The target was methylenetetrahydrofolate reductase from Leptospiraceae, an enzyme of folate metabolism.

Its sequence, possibly a single domain, was: MNQILLEVIPRDVQTLLSEVSFVKNNFSQISGINIPDLLRFETRSWVAASKIQNVFPNVIPHLRAIDFDLDHCGHIIEFLQKNSISSVVVIKGDPPTDMSQKVYPTTSIKLIKKLKKEMSSLKVYAAVDQYRSGIKDEFDYIEMKIDAGADGFLTQPFFDLRLIHIFTEKLRGKEVYIGISPVTNEKSQSYWESRNRAYFPRDFQLTMDWNVQFAKEVIDYCSKNHFNMYLMPIRIPLETYLRGIFK

The binder was a nanobody, numbered here sequentially along its chain, and it started as: EVQLVESGGGLVQPGGSLRLSCAASGRTSGTDAMAWFRQAPGQEREFVAGILVGTGTTLYADSVRGRFTNSRDNSKNTLYLQMNSLRAEDTAVYYCAAVEELFPGTVGEAEFYDYWGQGTLVTVSS

The site on the target combined loops bearing Arg11, Arg40, Phe41, Ile234 and Arg235 with a helical face bearing Lys187, Ser188, Tyr191 and Arg195. It was rich in positive charge, and the nanobody met it largely through CDR3. Every structure and binding effect described here was a computed estimate, with no experiment behind it.

The starting nanobody served as the working design for the first candidate, which changed Thr55 to Leu, Thr57 to Arg and Val99 to Gln. It came out behind in the prediction. The two CDR2 threonines had rested against target residues 40 to 42 and Asp98, but the mutant could not be placed reliably, so the cause stayed unclear.

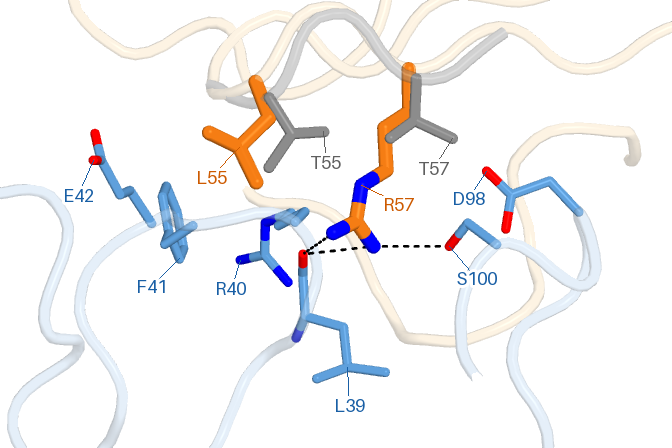
Thr55 to Leu and Thr57 to Arg near target Arg40, Phe41, Glu42 and Asp98, with old side chains gray, new ones orange and target residues blue. Each close-up shows one of several predicted models, with close polar atoms joined by dashes; the discussion ignores those that don't recur across predictions.

Leu102 to Phe, Phe103 to Tyr and Glu109 to Asp, all in CDR3, were predicted to diminish binding sharply. The original residues had engaged the target's Arg40, Tyr191 and Arg195, respectively. No trustworthy arrangement emerged to show which mutation mattered.

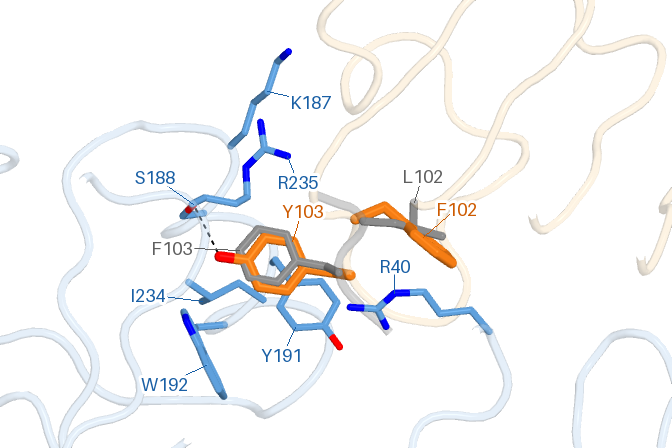
Phe103 to Tyr and Leu102 to Phe, with target Arg40, Ser188 and Tyr191.

Pro104 to Glu was predicted to boost binding. Proline had only grazed the target, whereas glutamate formed a salt bridge with target Arg40. Placing a negative charge beside that arginine probably explained the gain, and this became the working design.

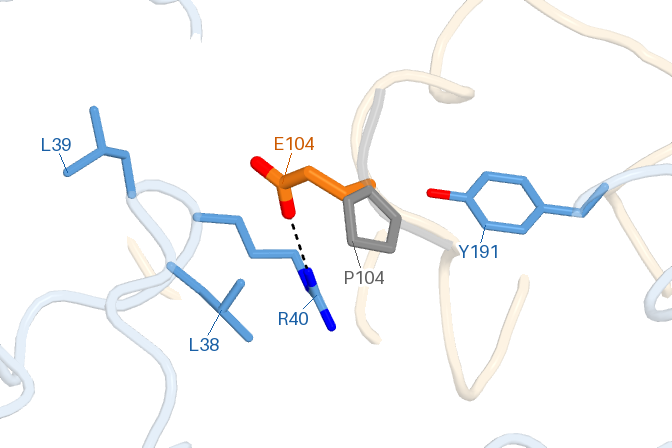
Pro104 to Glu beside target Leu38, Arg40 and Tyr191.

Glu101 to Val, Glu104 to Phe and Tyr113 to Asp came out far behind in the prediction. The model left the binding position uncertain. Phenylalanine could not preserve the new salt bridge to target Arg40, though either accompanying mutation might also have hurt.

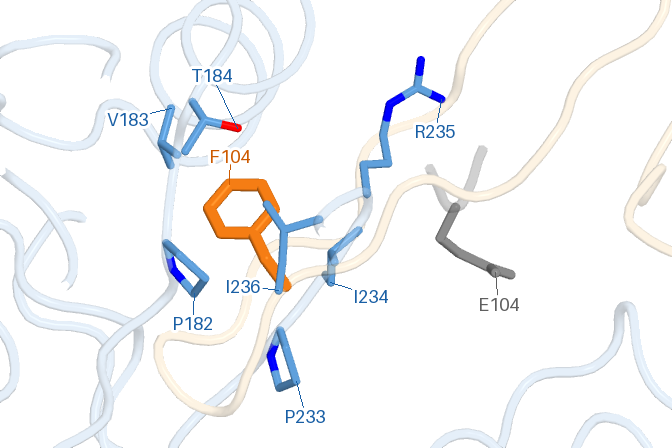
Glu104 to Phe, overlaid on the earlier design's pose, with target Pro233, Ile234 and Arg235.

The next candidate combined Leu52 to Tyr, Leu102 to Gln and Glu109 to Trp, and was predicted to be strongly deleterious. Both leucines had touched target Arg40, and tryptophan lacked the charge that had paired with target Arg195. Without a dependable complex, these effects could not be separated.

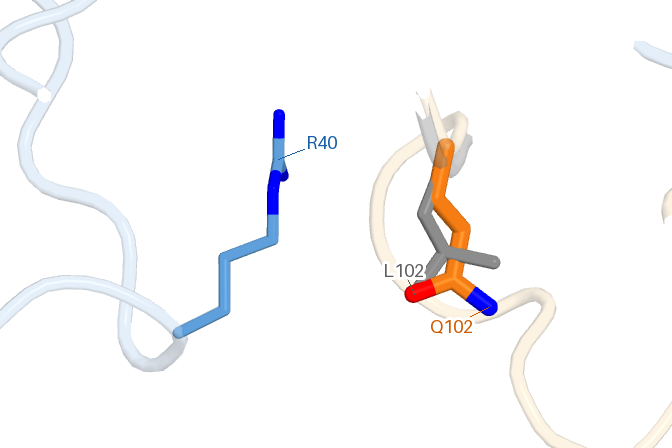
Leu102 to Gln beside target Arg40.

For Thr57 to Asn, Thr106 to Ile and Glu111 to Gly, the prediction was a large loss in binding. These positions had met the target's Asp98, Tyr191 and Lys187, respectively. Glycine might have loosened CDR3, but the modeled placement was too uncertain to tell.

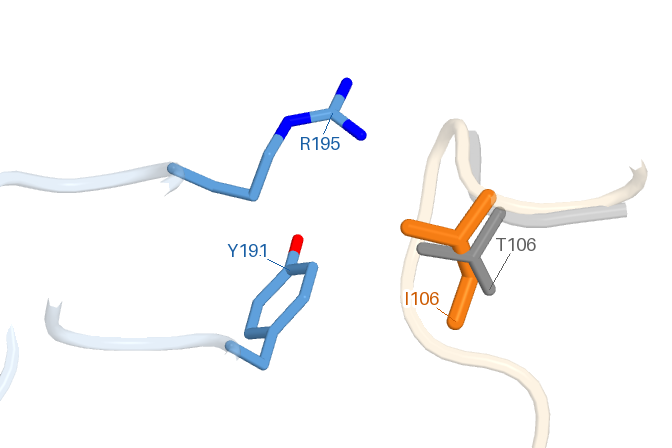
Thr106 to Ile near target Tyr191 and Arg195.

Leu52 to Tyr, Glu101 to Leu and Phe103 to Tyr came out ahead in the prediction. Tyr52 stayed against target Arg40. Leu101 gave up a hydrogen bond to the backbone of target Arg235 but reached target Ile9 while still touching Ile234, greasy neighbors that plausibly suited leucine. Tyr103 kept the ring's contacts and added a hydrogen bond to target Ser188.

Elsewhere, the nanobody gained a backbone hydrogen bond to target Tyr191 and lost links to Arg11 and Lys187. All three mutations entered the working design and shared the credit. Two had appeared in losing candidates, which showed how little a group's outcome said about each member.

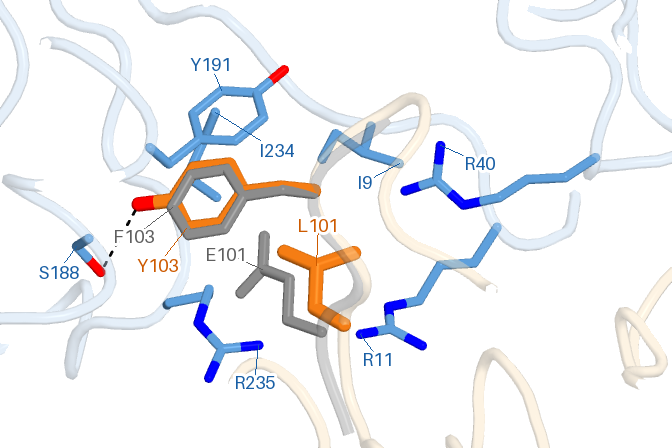
Phe103 to Tyr and Glu101 to Leu among target Ile9, Ser188, Tyr191, Ile234 and Arg235.

Gly30 to Arg, Glu109 to Asp and Tyr113 to Trp were predicted to diminish binding greatly. In CDR1, Arg30 kept the backbone hydrogen bond to target Arg11 and paired with target Glu19, but brought its positive charge close to Arg11's. Asp109, perhaps too short, lost the salt bridge to target Arg195, while Trp113 merely brushed target Lys187.

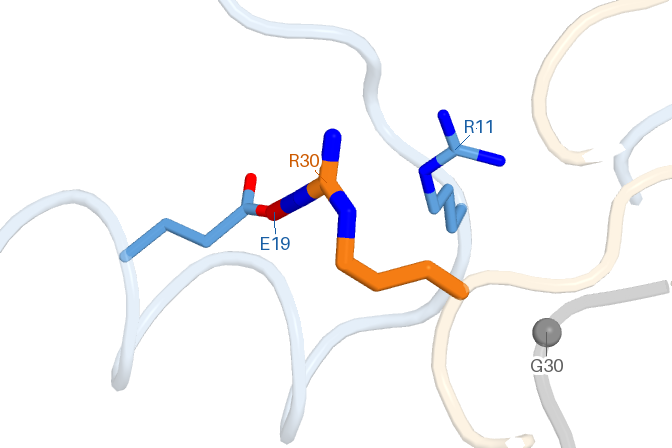
Gly30 to Arg with target Arg11 and Glu19.

Thr31 to Val, Leu102 to Ile and Thr106 to Met also fell far behind in the prediction. Position 31 still made no lasting contact, and the other two kept their partners. However, the nanobody's Glu104 and Phe112 lost their contacts with target Tyr191, suggesting a disturbed fit along the helix.

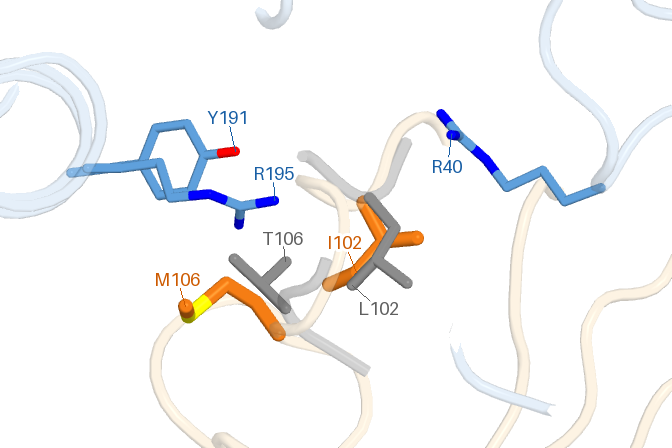
Leu102 to Ile and Thr106 to Met, with target Arg40, Tyr191 and Arg195.

Tyr52 to Ile, on its own, was predicted to be strongly deleterious. Isoleucine still lay against target Arg40, while CDR3 gained some contacts and lost others. An aromatic ring can offer arginine a broad, electron-rich face, which may have mattered here, but the contacts did not explain so large a drop.

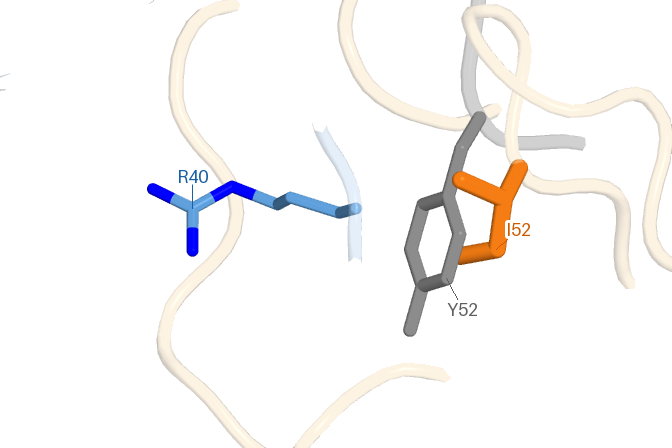
Tyr52 to Ile beside target Arg40.

Gly30 to Arg, Val99 to Ile and Gly108 to Phe were predicted to be beneficial. Arg30 kept its backbone hydrogen bond to target Arg11, this time without the close approach of like charges. Ile99 made no lasting contact, while Phe108 reached target Thr97, which glycine had not.

The nanobody's Leu101 also gained target Phe41, and Leu102 drew closer to target Arg40 and Arg235, although Tyr103 lost target Ile234 and Asp114 lost its salt bridge to Arg235. Broader nonpolar contact may have helped, but no mutation was isolated. All three joined the working design.

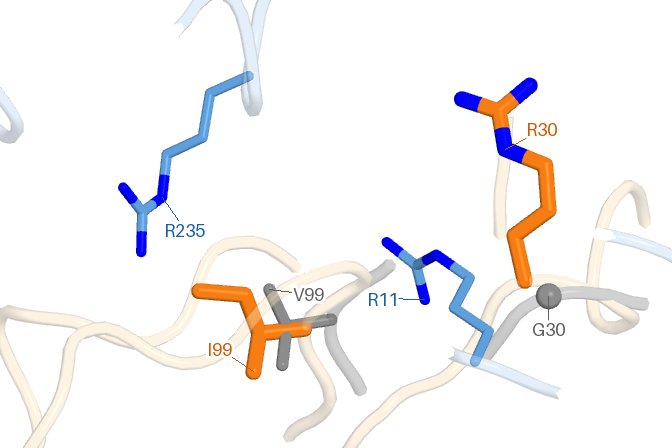
Gly30 to Arg and Val99 to Ile, with target Arg11 and Arg235.

Asp32 to Glu, in CDR1, came out far behind in the prediction. Glutamate kept the salt bridge to target Arg40 and added one to Arg11, but the nanobody shifted. Its Arg30 and Glu100 lost backbone hydrogen bonds to Arg11, and Leu101 left target Ile9. The longer side chain apparently cost more in fit than the new polar contacts, including some from Glu100, repaid.

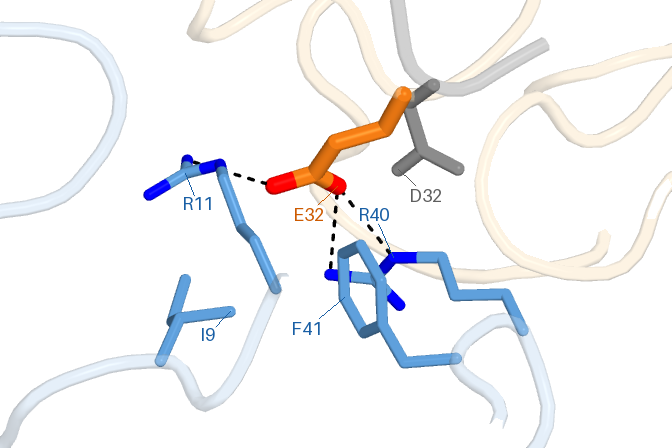
Asp32 to Glu among target Ile9, Arg11, Arg40 and Phe41.

A steep decline in predicted binding followed Asp32 to Val, Gly54 to Gln and Glu109 to Gln. This candidate removed the acids that had paired with target Arg40 and Arg195, a plausible cause, though no reliable complex was available to check it.

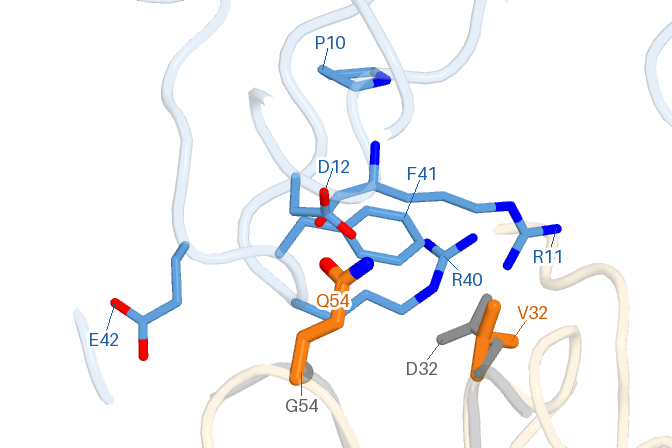
Asp32 to Val and Gly54 to Gln, overlaid on the earlier design's pose, with target Arg11, Arg40, Phe41 and Glu42.

Tyr103 to Trp was predicted to be neutral, leaving the working design unchanged. Tryptophan lost the hydrogen bond to target Ser188 and the contact with Lys187, but still lay against Ser188, Tyr191 and Arg235. The aromatic surface seemed more important than the hydroxyl.

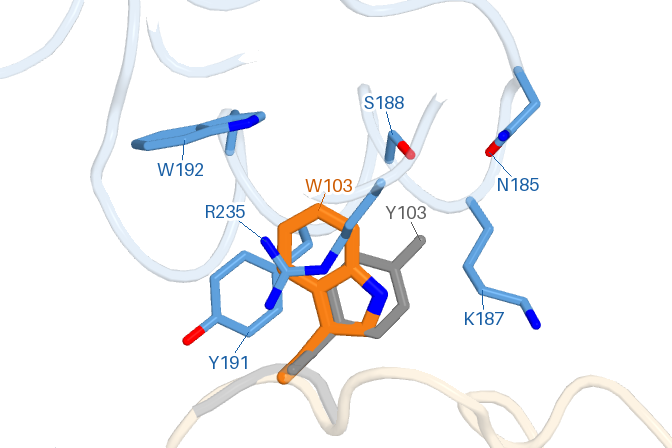
Tyr103 to Trp among target Lys187, Ser188, Tyr191 and Arg235.

Phe112 to Trp came out about level in the prediction and was not kept. Both rings touched target Lys187 and Tyr191, so the larger one apparently fitted without adding anything.

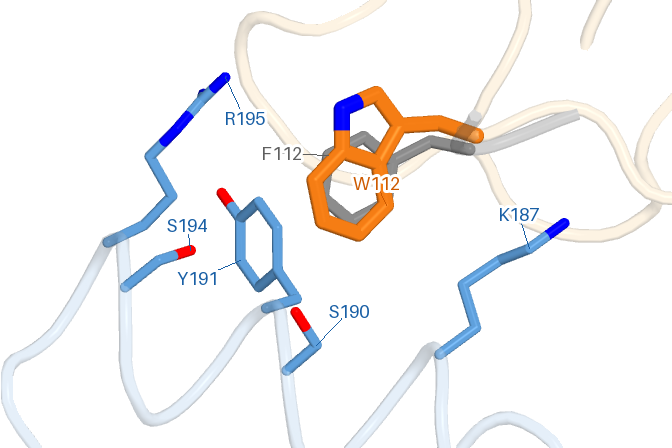
Phe112 to Trp beside target Lys187 and Tyr191.

Gly54 to Asp, Leu59 to Thr and Tyr103 to Val were predicted to diminish binding severely. Gly54 had sat near target Glu42 and Leu59 against target Asp98, while valine removed the ring facing the helix. Charge repulsion or lost surface could have contributed, but the model offered no credible placement.

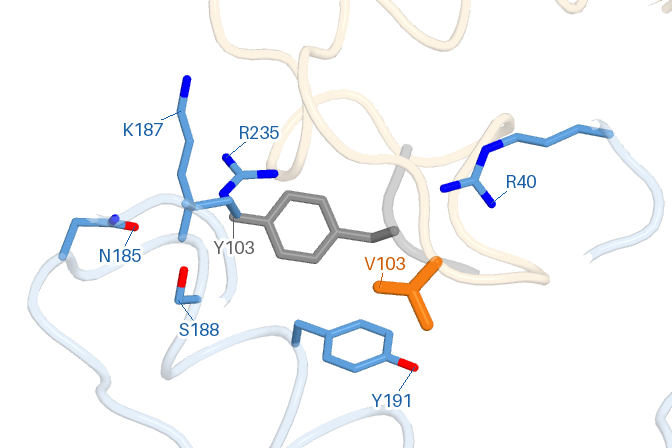
Tyr103 to Val with target Lys187, Ser188, Tyr191 and Arg235.

Leu102 to Glu was predicted to be highly deleterious. Glutamate stayed against target Arg40 without forming a salt bridge, and the backbone hydrogen bond to target Arg235 disappeared. Salt bridges formed elsewhere, but the nanobody lost backbone hydrogen bonds to target Arg11 and its contact with Ile9. An acid near an arginine was evidently not enough.

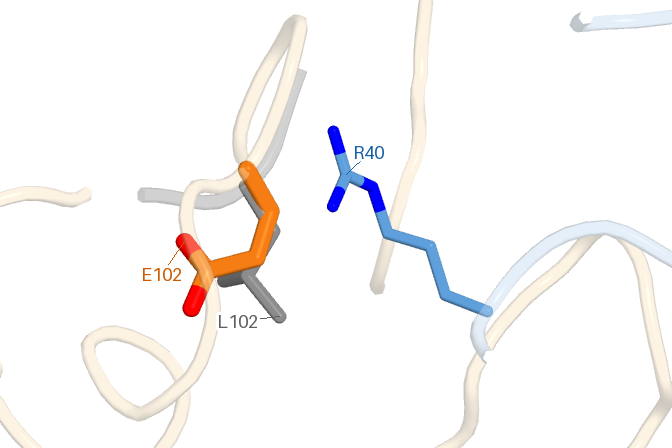
Leu102 to Glu beside target Arg40.

The best design overall carried Gly30 to Arg, Leu52 to Tyr, Val99 to Ile, Glu101 to Leu, Phe103 to Tyr, Pro104 to Glu and Gly108 to Phe. It came out far ahead of the start in the prediction, with a confidently modeled interface.

Its sequence was: EVQLVESGGGLVQPGGSLRLSCAASGRTSRTDAMAWFRQAPGQEREFVAGIYVGTGTTLYADSVRGRFTNSRDNSKNTLYLQMNSLRAEDTAVYYCAAIELLYEGTVFEAEFYDYWGQGTLVTVSS

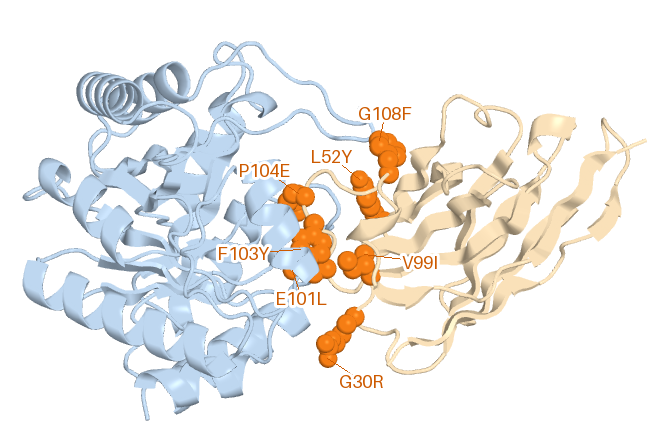
The whole final complex, with the target pale blue, the nanobody pale orange and side chains differing from the start as orange spheres.

Taken together, the predictions favored surrounding the target's Arg40 with the nanobody's Asp32 and Glu104 for charge, and Tyr52 and Leu102 for close contact. Against the target's helix they favored aromatic residues, with tyrosine or tryptophan at binder position 103 and phenylalanine or tryptophan at 112. Leu101 in the target's nonpolar patch around Ile9, Phe41 and Ile234, and Glu109 opposite its Arg195, also appeared suitable, though neither was tested alone.

The predictions argued against lengthening Asp32 to glutamate, replacing Tyr52 with isoleucine or putting an acid at 102. Even on this positively charged site, they favored added negative charge only where it found a partner without disturbing the surrounding fit.